Student: What surface of TusB, from Enterobacterales, does this nanobody cover?

Tutor: A patch of strand, helices and loops, mixing hydrophobic and polar side chains. Nothing here has been made or tested; structures and binding effects are all computed.

Student: The target is MLYTVSRSPYQDDFNAMLGLISDTDDVLLIQNGVLLGINENRYLIELLRTGAGIYALEADIAARGLIEQISNRVQVIDYKGFVNLTVKHKQNFAW

The starting binder, numbered sequentially, is EVQLVESGGGVVQPGGSLRLSCVASRISSGTSSMAWYRQTPGNQRDWLATIFSSGAANYADSVKGRFTVSRDNAKNTVYLQMNSLRPEDTALYYCRDQLNGYWGQGTLVTVSS

Folding the sequences together gives this model.
Amino acid sequence: MLYTVSRSPYQDDFNAMLGLISDTDDVLLIQNGVLLGINENRYLIELLRTGAGIYALEADIAARGLIEQISNRVQVIDYKGFVNLTVKHKQNFAW
Amino acid sequence: EVQLVESGGGVVQPGGSLRLSCVASRISSGTSSMAWYRQTPGNQRDWLATIFSSGAANYADSVKGRFTVSRDNAKNTVYLQMNSLRPEDTALYYCRDQLNGYWGQGTLVTVSS
């Protein structure tokens, strides 16, 4: 499944999301959700532990001035990469 | 099938400069980020820099200000300009396709007087 995260969740919402994610899933950070992908973000550490691929849209990172803060553990993609991710997964879930 | 080939390594004196190239063959996804890593014997590969499809980049603190990554998407090539080289920069340098996880074979850089 592809999980799309468009905002920074509250702690309880985040724990619920983590419980659903497996190592065959991918997580895509968009809009304000890209804040989960910055260096030293503790939520990123938990996301990485799921074994899921962690992706973020470059346009949303750049619009927020986060190019230098995004973790090297996050795969930064453009819209073509987004389309490829959606084709990879039969189902998407917006968190 | 994806192949990454690094080149441009060699022997250079401290304070010198080198430009590495990474040519990606048979990759149709020139939209992914590409990264440079280096490895010394007995150690894990260290991340150095990532370049995004737009040409924007970020850098490890150890190389910021000395190394510059760039790309030419028409040639499917990523470059690493290394300036003010130090003996501790001696390593095998790799490029990586971050989306697909492919690695090149590496190019050796030796910084020695």
């Amino acid at each position: 499944m592809l999980y799309t995260v468009s905002r920074s969740p509250y702690q309880d919402d985040f724990n619920a999301m983590l419980g659903l994610i497996s190592d065959t899933d991918d997580v895509l950070l968009i809009q304000n959700g890209v804040l989960l992908g910055i260096n030293e973000n503790r939520y990123l550490i938990e996301l990485l532990r799921t074994g899921a691929g962690i992706y973020a849209l470059e346009a949303d990172i750049a619009a927020r001035g986060l190019i230098e803060q995004i973790s090297n553990r996050v795969q930064v993609i453009d819209y073509k990469g987004f389309v490829n991710l959606t084709v990879k997964h039969k189902q998407n879930f917006a968190w | 099938e994806v192949q990454l080939v690094e080149s441009g390594g060699g022997v250079v004196q401290p304070g010198g400069s080198l430009r590495l190239s990474c040519v990606a063959s048979r990759i149709s996804s020139g939209t992914s980020s590409m990264a440079w890593y280096r490895q010394t014997p007995g150690n894990q590969r260290d991340w150095l820099a990532t370049i995004f499809s737009s040409g924007a980049a970020n850098y490890a603190d150890s190389v910021k200000g000395r190394f510059t990554v760039s790309r030419d998407n028409a040639k499917n090539t990523v470059y690493l300009q290394m300036n003010s080289l130090r003996p501790e920069d001696t390593a095998l340098y790799y490029c990586r396709d971050q989306l697909n996880g492919y690695w090149g074979q590496g190019t050796l850089v030796t910084v020695s007087s």

The start has no reliable pose, hence no contacts to describe. Do S32G in CDR1 and L99N in CDR3 improve binding, or are they a liability?

Tutor: They improve predicted binding, giving a new running best. Asn99 hydrogen-bonds to the target's Asp78 and Asn84 and rests on Gly81; Gly32 grazes Asp78 and Lys80. An amide plausibly suits this polar spot, though neither replacement is isolated.

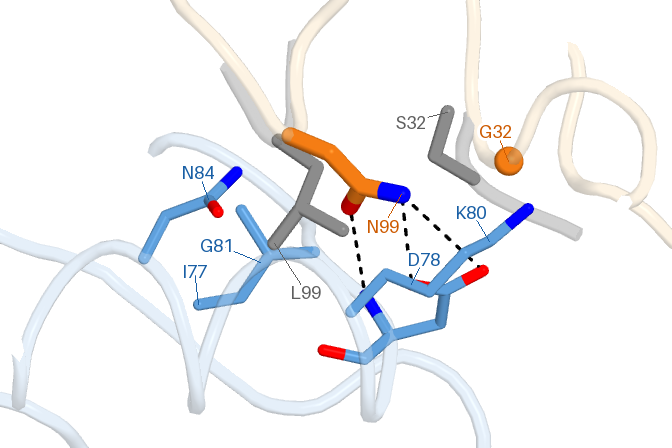
L99N and S32G near target Asp78, Lys80, Gly81 and Asn84, old binder overlaid on the new pose, with old side chains gray, new ones orange and target residues blue. Each close-up shows one of several predicted models, with close polar atoms joined by dashes; the description keeps to bonds found in a majority of the models.

Student: In CDR2, Phe52 packs against the target's Glu58, Ile61, Ile67 and Val76, while Ser54 grazes Glu58. How does F52H with S54N rank against the running best?

Tutor: The running best is predicted to bind far more strongly. The mutant has no dependable pose, perhaps because histidine is too polar for that patch.

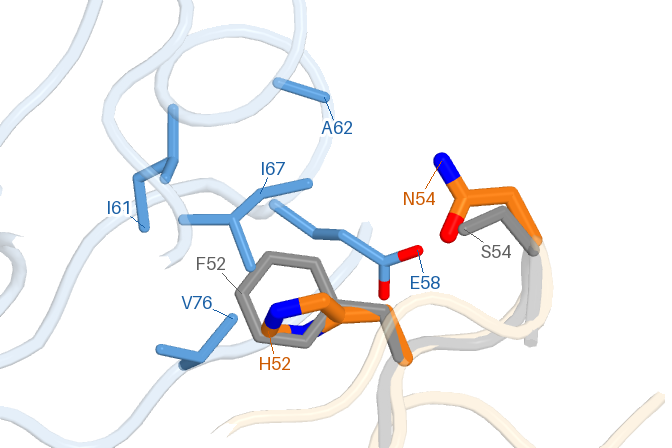
F52H and S54N overlaid on the earlier pose, near target Glu58, Ile61, Ile67 and Val76.

Student: Ser53 hydrogen-bonds to target Glu58 through backbone and side chain. Does S53H favour binding or disfavour it?

Tutor: It strongly disfavours it in the prediction. No credible pose remains; a ring probably cannot reproduce the small hydroxyl's fit.

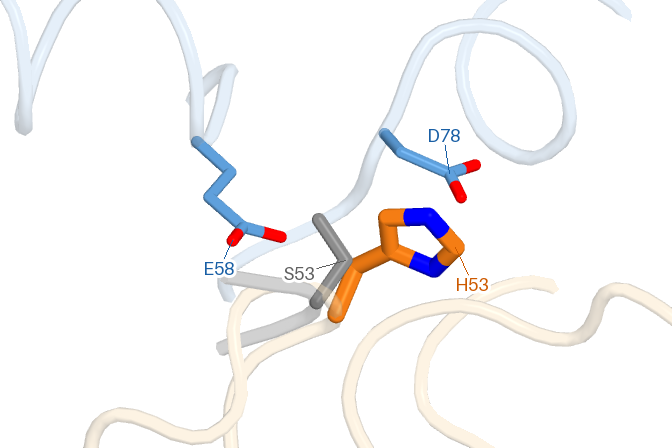
S53H beside target Glu58 and Asp78.

Student: CDR1's Ser33 hydrogen-bonds to target Glu58 and touches Val76. Is S33K an improvement or a liability?

Tutor: A large predicted liability, leaving the pose uncertain. Despite the nearby acid, lysine may simply be too long.

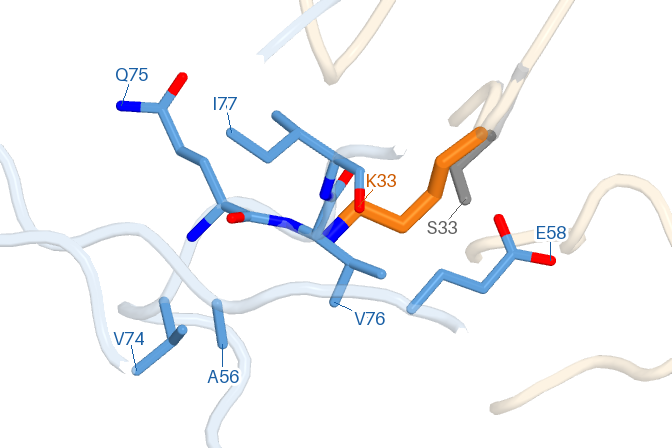
S33K overlaid on the earlier pose, near target Glu58, Val76 and Ile77.

Student: Thr31 brushes target Lys80, and the binder's Asn58 hydrogen-bonds to the backbone of target Ile67. How does T31W with N58A rank?

Tutor: Far below the running best in predicted binding, with no settled pose. Alanine cannot make that bond and tryptophan adds bulk; either could be responsible.

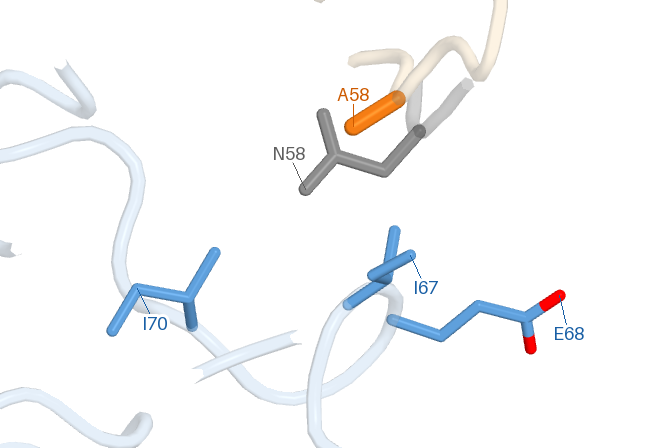
N58A near target Ile67, Glu68 and Ile70.

Student: Does S33V, replacing the serine that bonds to target Glu58 and touches Val76, favour binding?

Tutor: It favours predicted binding and is kept. Val33 packs against the target's Glu58, Val76 and Ile77, while binder Ser29 gains a hydrogen bond to Lys80. Compact hydrophobic packing apparently outweighs the lost hydroxyl.

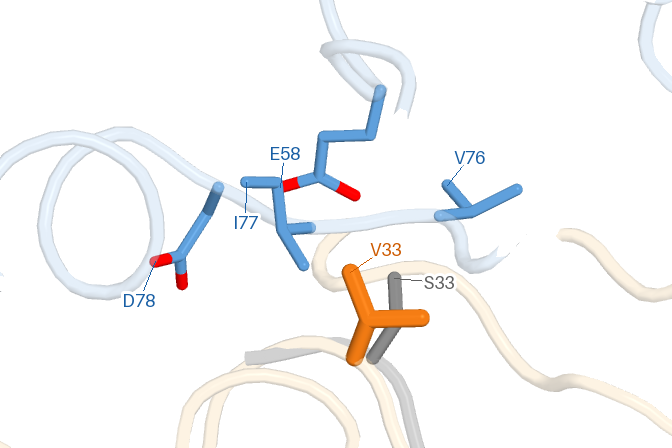
S33V among target Glu58, Val76, Ile77 and Asp78.

Student: Gly30's backbone hydrogen-bonds to target Lys80. Does G30W help or hurt?

Tutor: It hurts predicted binding. Trp30 finds no lasting contact, and Ser29's bond to Lys80 goes too. Glycine may allow a loop shape that tryptophan resists.

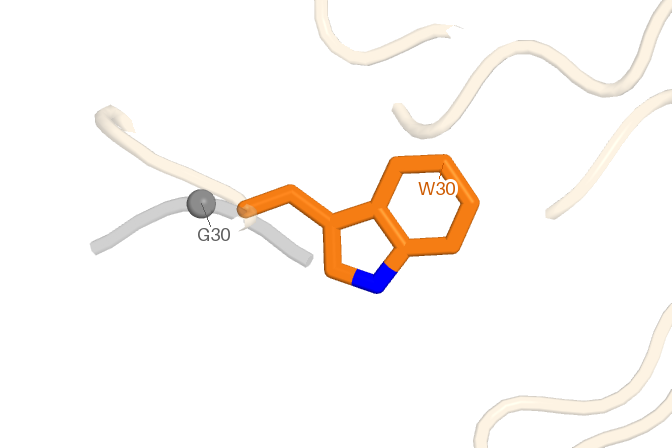
G30W, with no target residue close enough to draw.

Student: Phe52 still lies against the target's Glu58, Ile61, Ile67 and Val76. Which binds more strongly, F52S or the running best?

Tutor: The running best, by a wide computed margin. The mutant cannot be placed reliably, probably because serine leaves the hydrophobic patch uncovered. This lone replacement shows that the position matters.

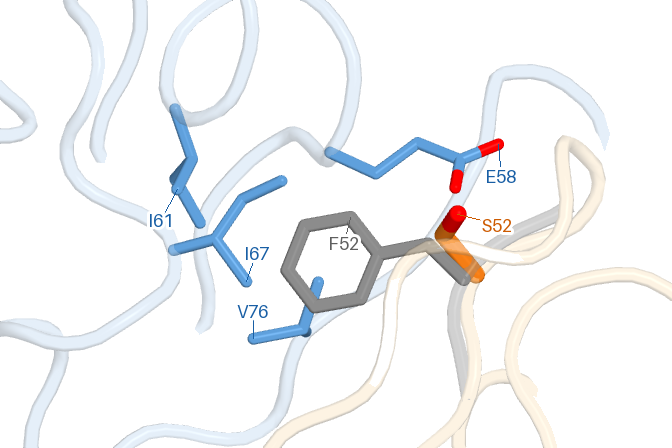
F52S overlaid on the earlier pose, near target Glu58, Ile61, Ile67 and Val76.

Student: Does S53T, at the serine hydrogen-bonded to target Glu58, favour or disfavour binding?

Tutor: It favours predicted binding and joins the running best. Thr53 keeps the hydrogen bonds and also packs against Glu58, presumably through its added methyl.

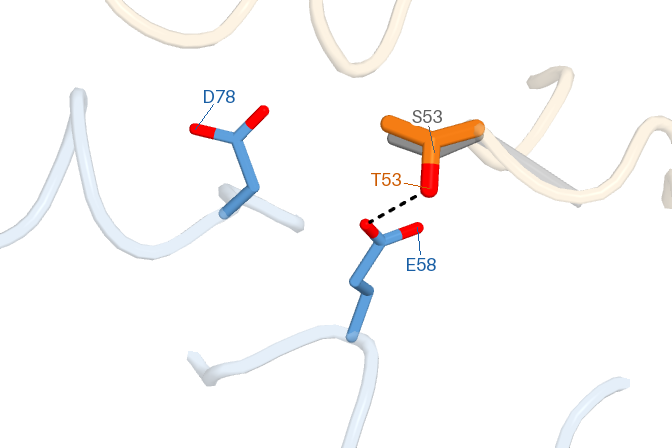
S53T beside target Glu58 and Asp78.

Student: Thr31 skims target Lys80, and Phe52 covers the hydrophobic patch. Do T31Q and F52L improve binding?

Tutor: They are a large predicted liability. Leu52 retains the target's Glu58 and Ile67 but loses Ile61 and Val76. Gln31 holds nothing steadily, and Gly30's bond to Lys80 disappears. Leucine may lack the ring's reach, although Gln31 could contribute.

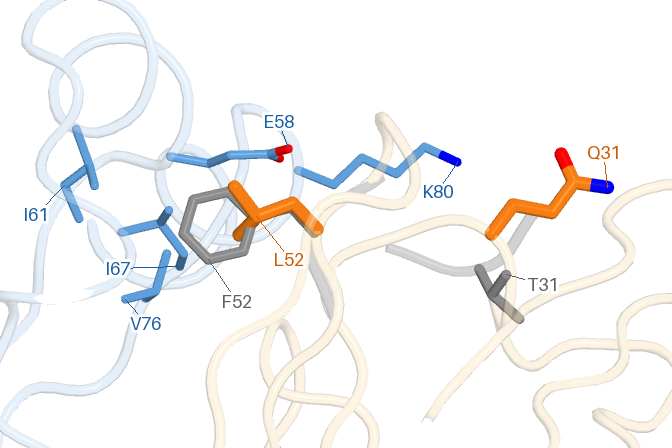
F52L and T31Q with target Glu58, Ile61, Ile67, Val76 and Lys80.

Student: Val33 sits against the target's Glu58, Val76 and Ile77, and Thr31 still skims Lys80. How does T31A with V33P rank?

Tutor: The mutant is predicted to bind more strongly, so both carry forward. Pro33 packs against the target's Val76, Ile77 and Asp78; Ala31 has no stable contact. Binder Gln98 gains packing and a backbone hydrogen bond with target Gln75, while Asn99 stops leaning on Lys80. Proline may stiffen the loop usefully, but the credit cannot be divided.

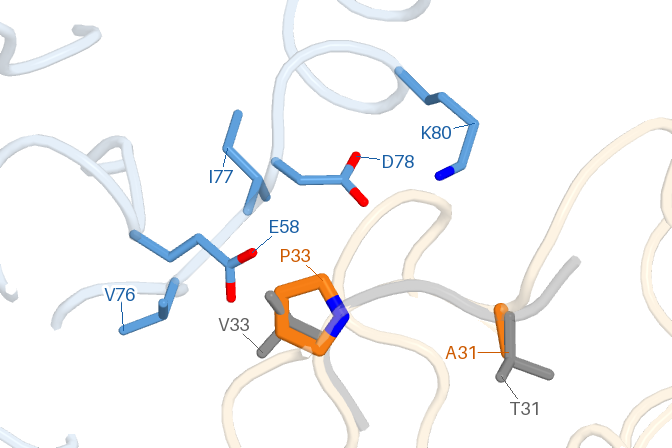
V33P and T31A with target Glu58, Val76, Ile77, Asp78 and Lys80.

Student: Pro33 rests on target Val76 through Asp78, and Thr53 holds Glu58. Do P33V and T53N favour binding?

Tutor: They are predicted to disfavour it greatly. Val33 resumes its earlier packing, Asn53 keeps target Glu58 and adds a hydrogen bond to Asp78, and Asn99 regains Lys80. However, Gln98 releases Gln75, which may outweigh those gains.

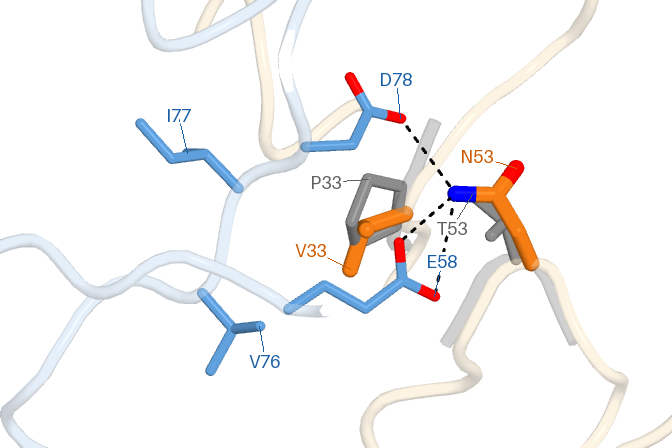
P33V and T53N among target Glu58, Val76, Ile77 and Asp78.

Student: CDR2's Ala56 grazes target Ile67, and CDR3's Arg96 hydrogen-bonds to Gln75. Are A56T and R96D helpful or a liability?

Tutor: A predicted liability. Thr56 packs against target Ile67, but Asp96 makes no steady contact. Aspartate is probably too short to reach Gln75, and the new packing seems not to compensate.

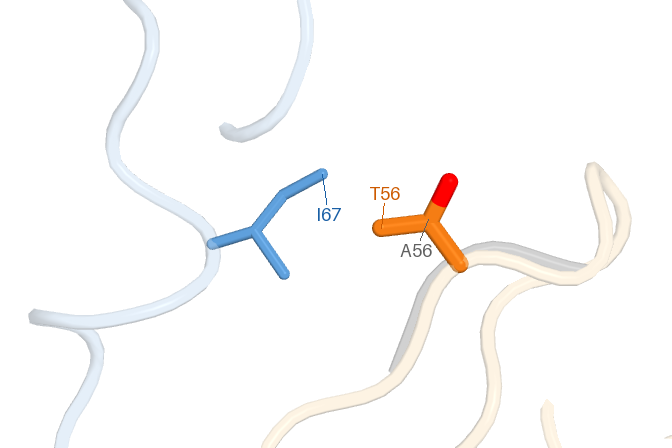
A56T beside target Ile67.

Student: Pro33 and Phe52 both touch target Val76 and its surroundings. How does P33H with F52R rank?

Tutor: The running best is expected to bind far more strongly. The mutant lacks a trustworthy pose; large polar groups likely suit this hydrophobic surface poorly.

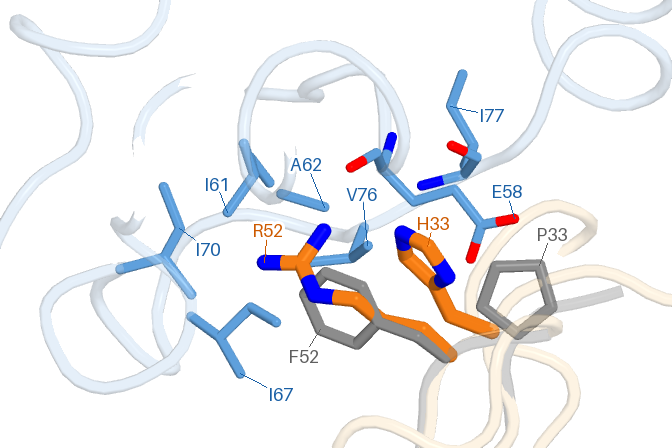
P33H and F52R overlaid on the earlier pose, near target Glu58, Ile61, Ile67, Val76 and Ile77.

Student: Gln98 holds target Gln75, while Asn99 bonds to Asp78 and touches Gly81. Do Q98R and N99L favour binding?

Tutor: They strongly disfavour modelled binding, and the pose changes. Arg98 forms a salt bridge with target Asp26 and backbone-directed hydrogen bonds, but sits near the like-charged Lys88. Leu99 lies against the target's Tyr55 and Leu85. Leucine cannot supply asparagine's side-chain bonds, which may help explain the move.

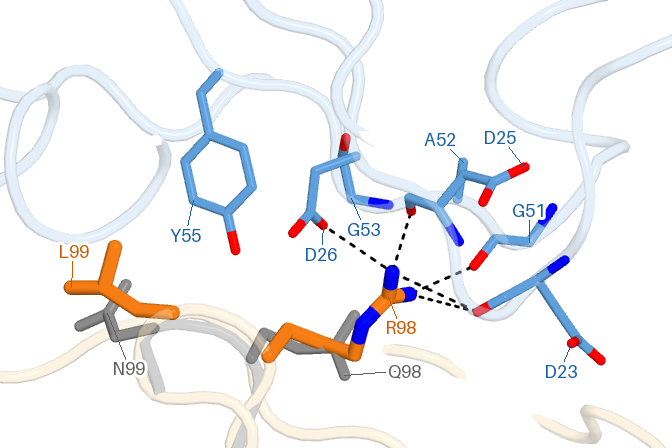
Q98R and N99L near target Asp23, Asp25, Asp26 and Tyr55, old binder overlaid on the new pose.

Student: Ser29 now only brushes target Lys80, and Thr53 grips Glu58. Do S29D and T53N improve binding?

Tutor: They are a large predicted liability. Asp29 packs against target Lys80, and Asn53 bonds to Glu58 and Asp78, but Gln98 again loses Gln75. Both T53N mutants share that loss, which casts suspicion on asparagine without isolating it.

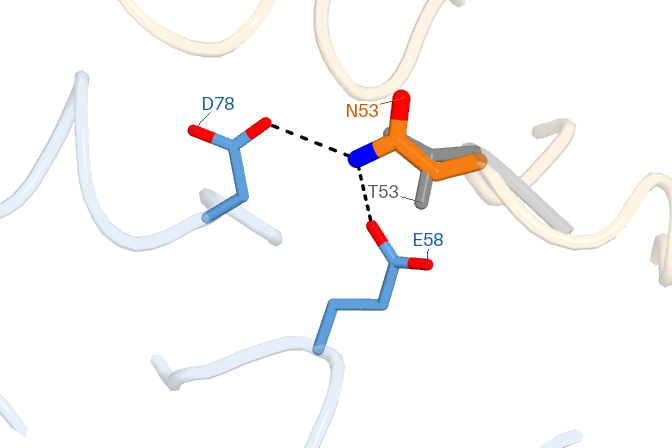
T53N beside target Glu58 and Asp78.

Student: Which design is best overall?

Tutor: The one carrying T31A, S32G, S33P, S53T and L99N. Its modelled interface is confident, and its predicted binding far exceeds the start's: EVQLVESGGGVVQPGGSLRLSCVASRISSGAGPMAWYRQTPGNQRDWLATIFTSGAANYADSVKGRFTVSRDNAKNTVYLQMNSLRPEDTALYYCRDQNNGYWGQGTLVTVSS

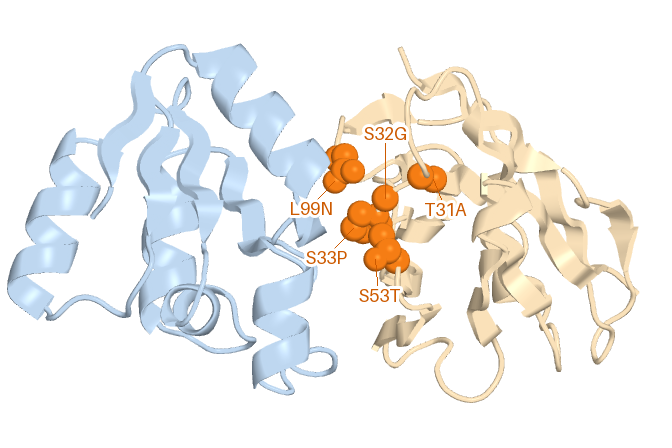
The final complex, target pale blue and binder pale orange, with side chains that differ from the start as orange spheres.

Student: What does this target want from a binder?

Tutor: The predictions favour phenylalanine at binder position 52, covering target Ile61, Ile67 and Val76; compact, nonpolar proline or valine at 33, against Val76 and Ile77; and a small hydroxyl side chain at 53, preferably threonine, for Glu58.

Around that core, they favour hydrogen-bond partners: Gly30's backbone for target Lys80, Asn58 for Ile67's backbone, Arg96 and Gln98 for Gln75, Asn99 for Asp78, and Asn100 for Asn84. In the framework, Trp47 packs against target Asn72 and Lys64 pairs with Glu68, though neither is varied.

They argue against bulk at binder positions 30, 33 and 53, smaller or polar residues at 52, and giving up CDR3's hydrogen bonds for new contacts elsewhere.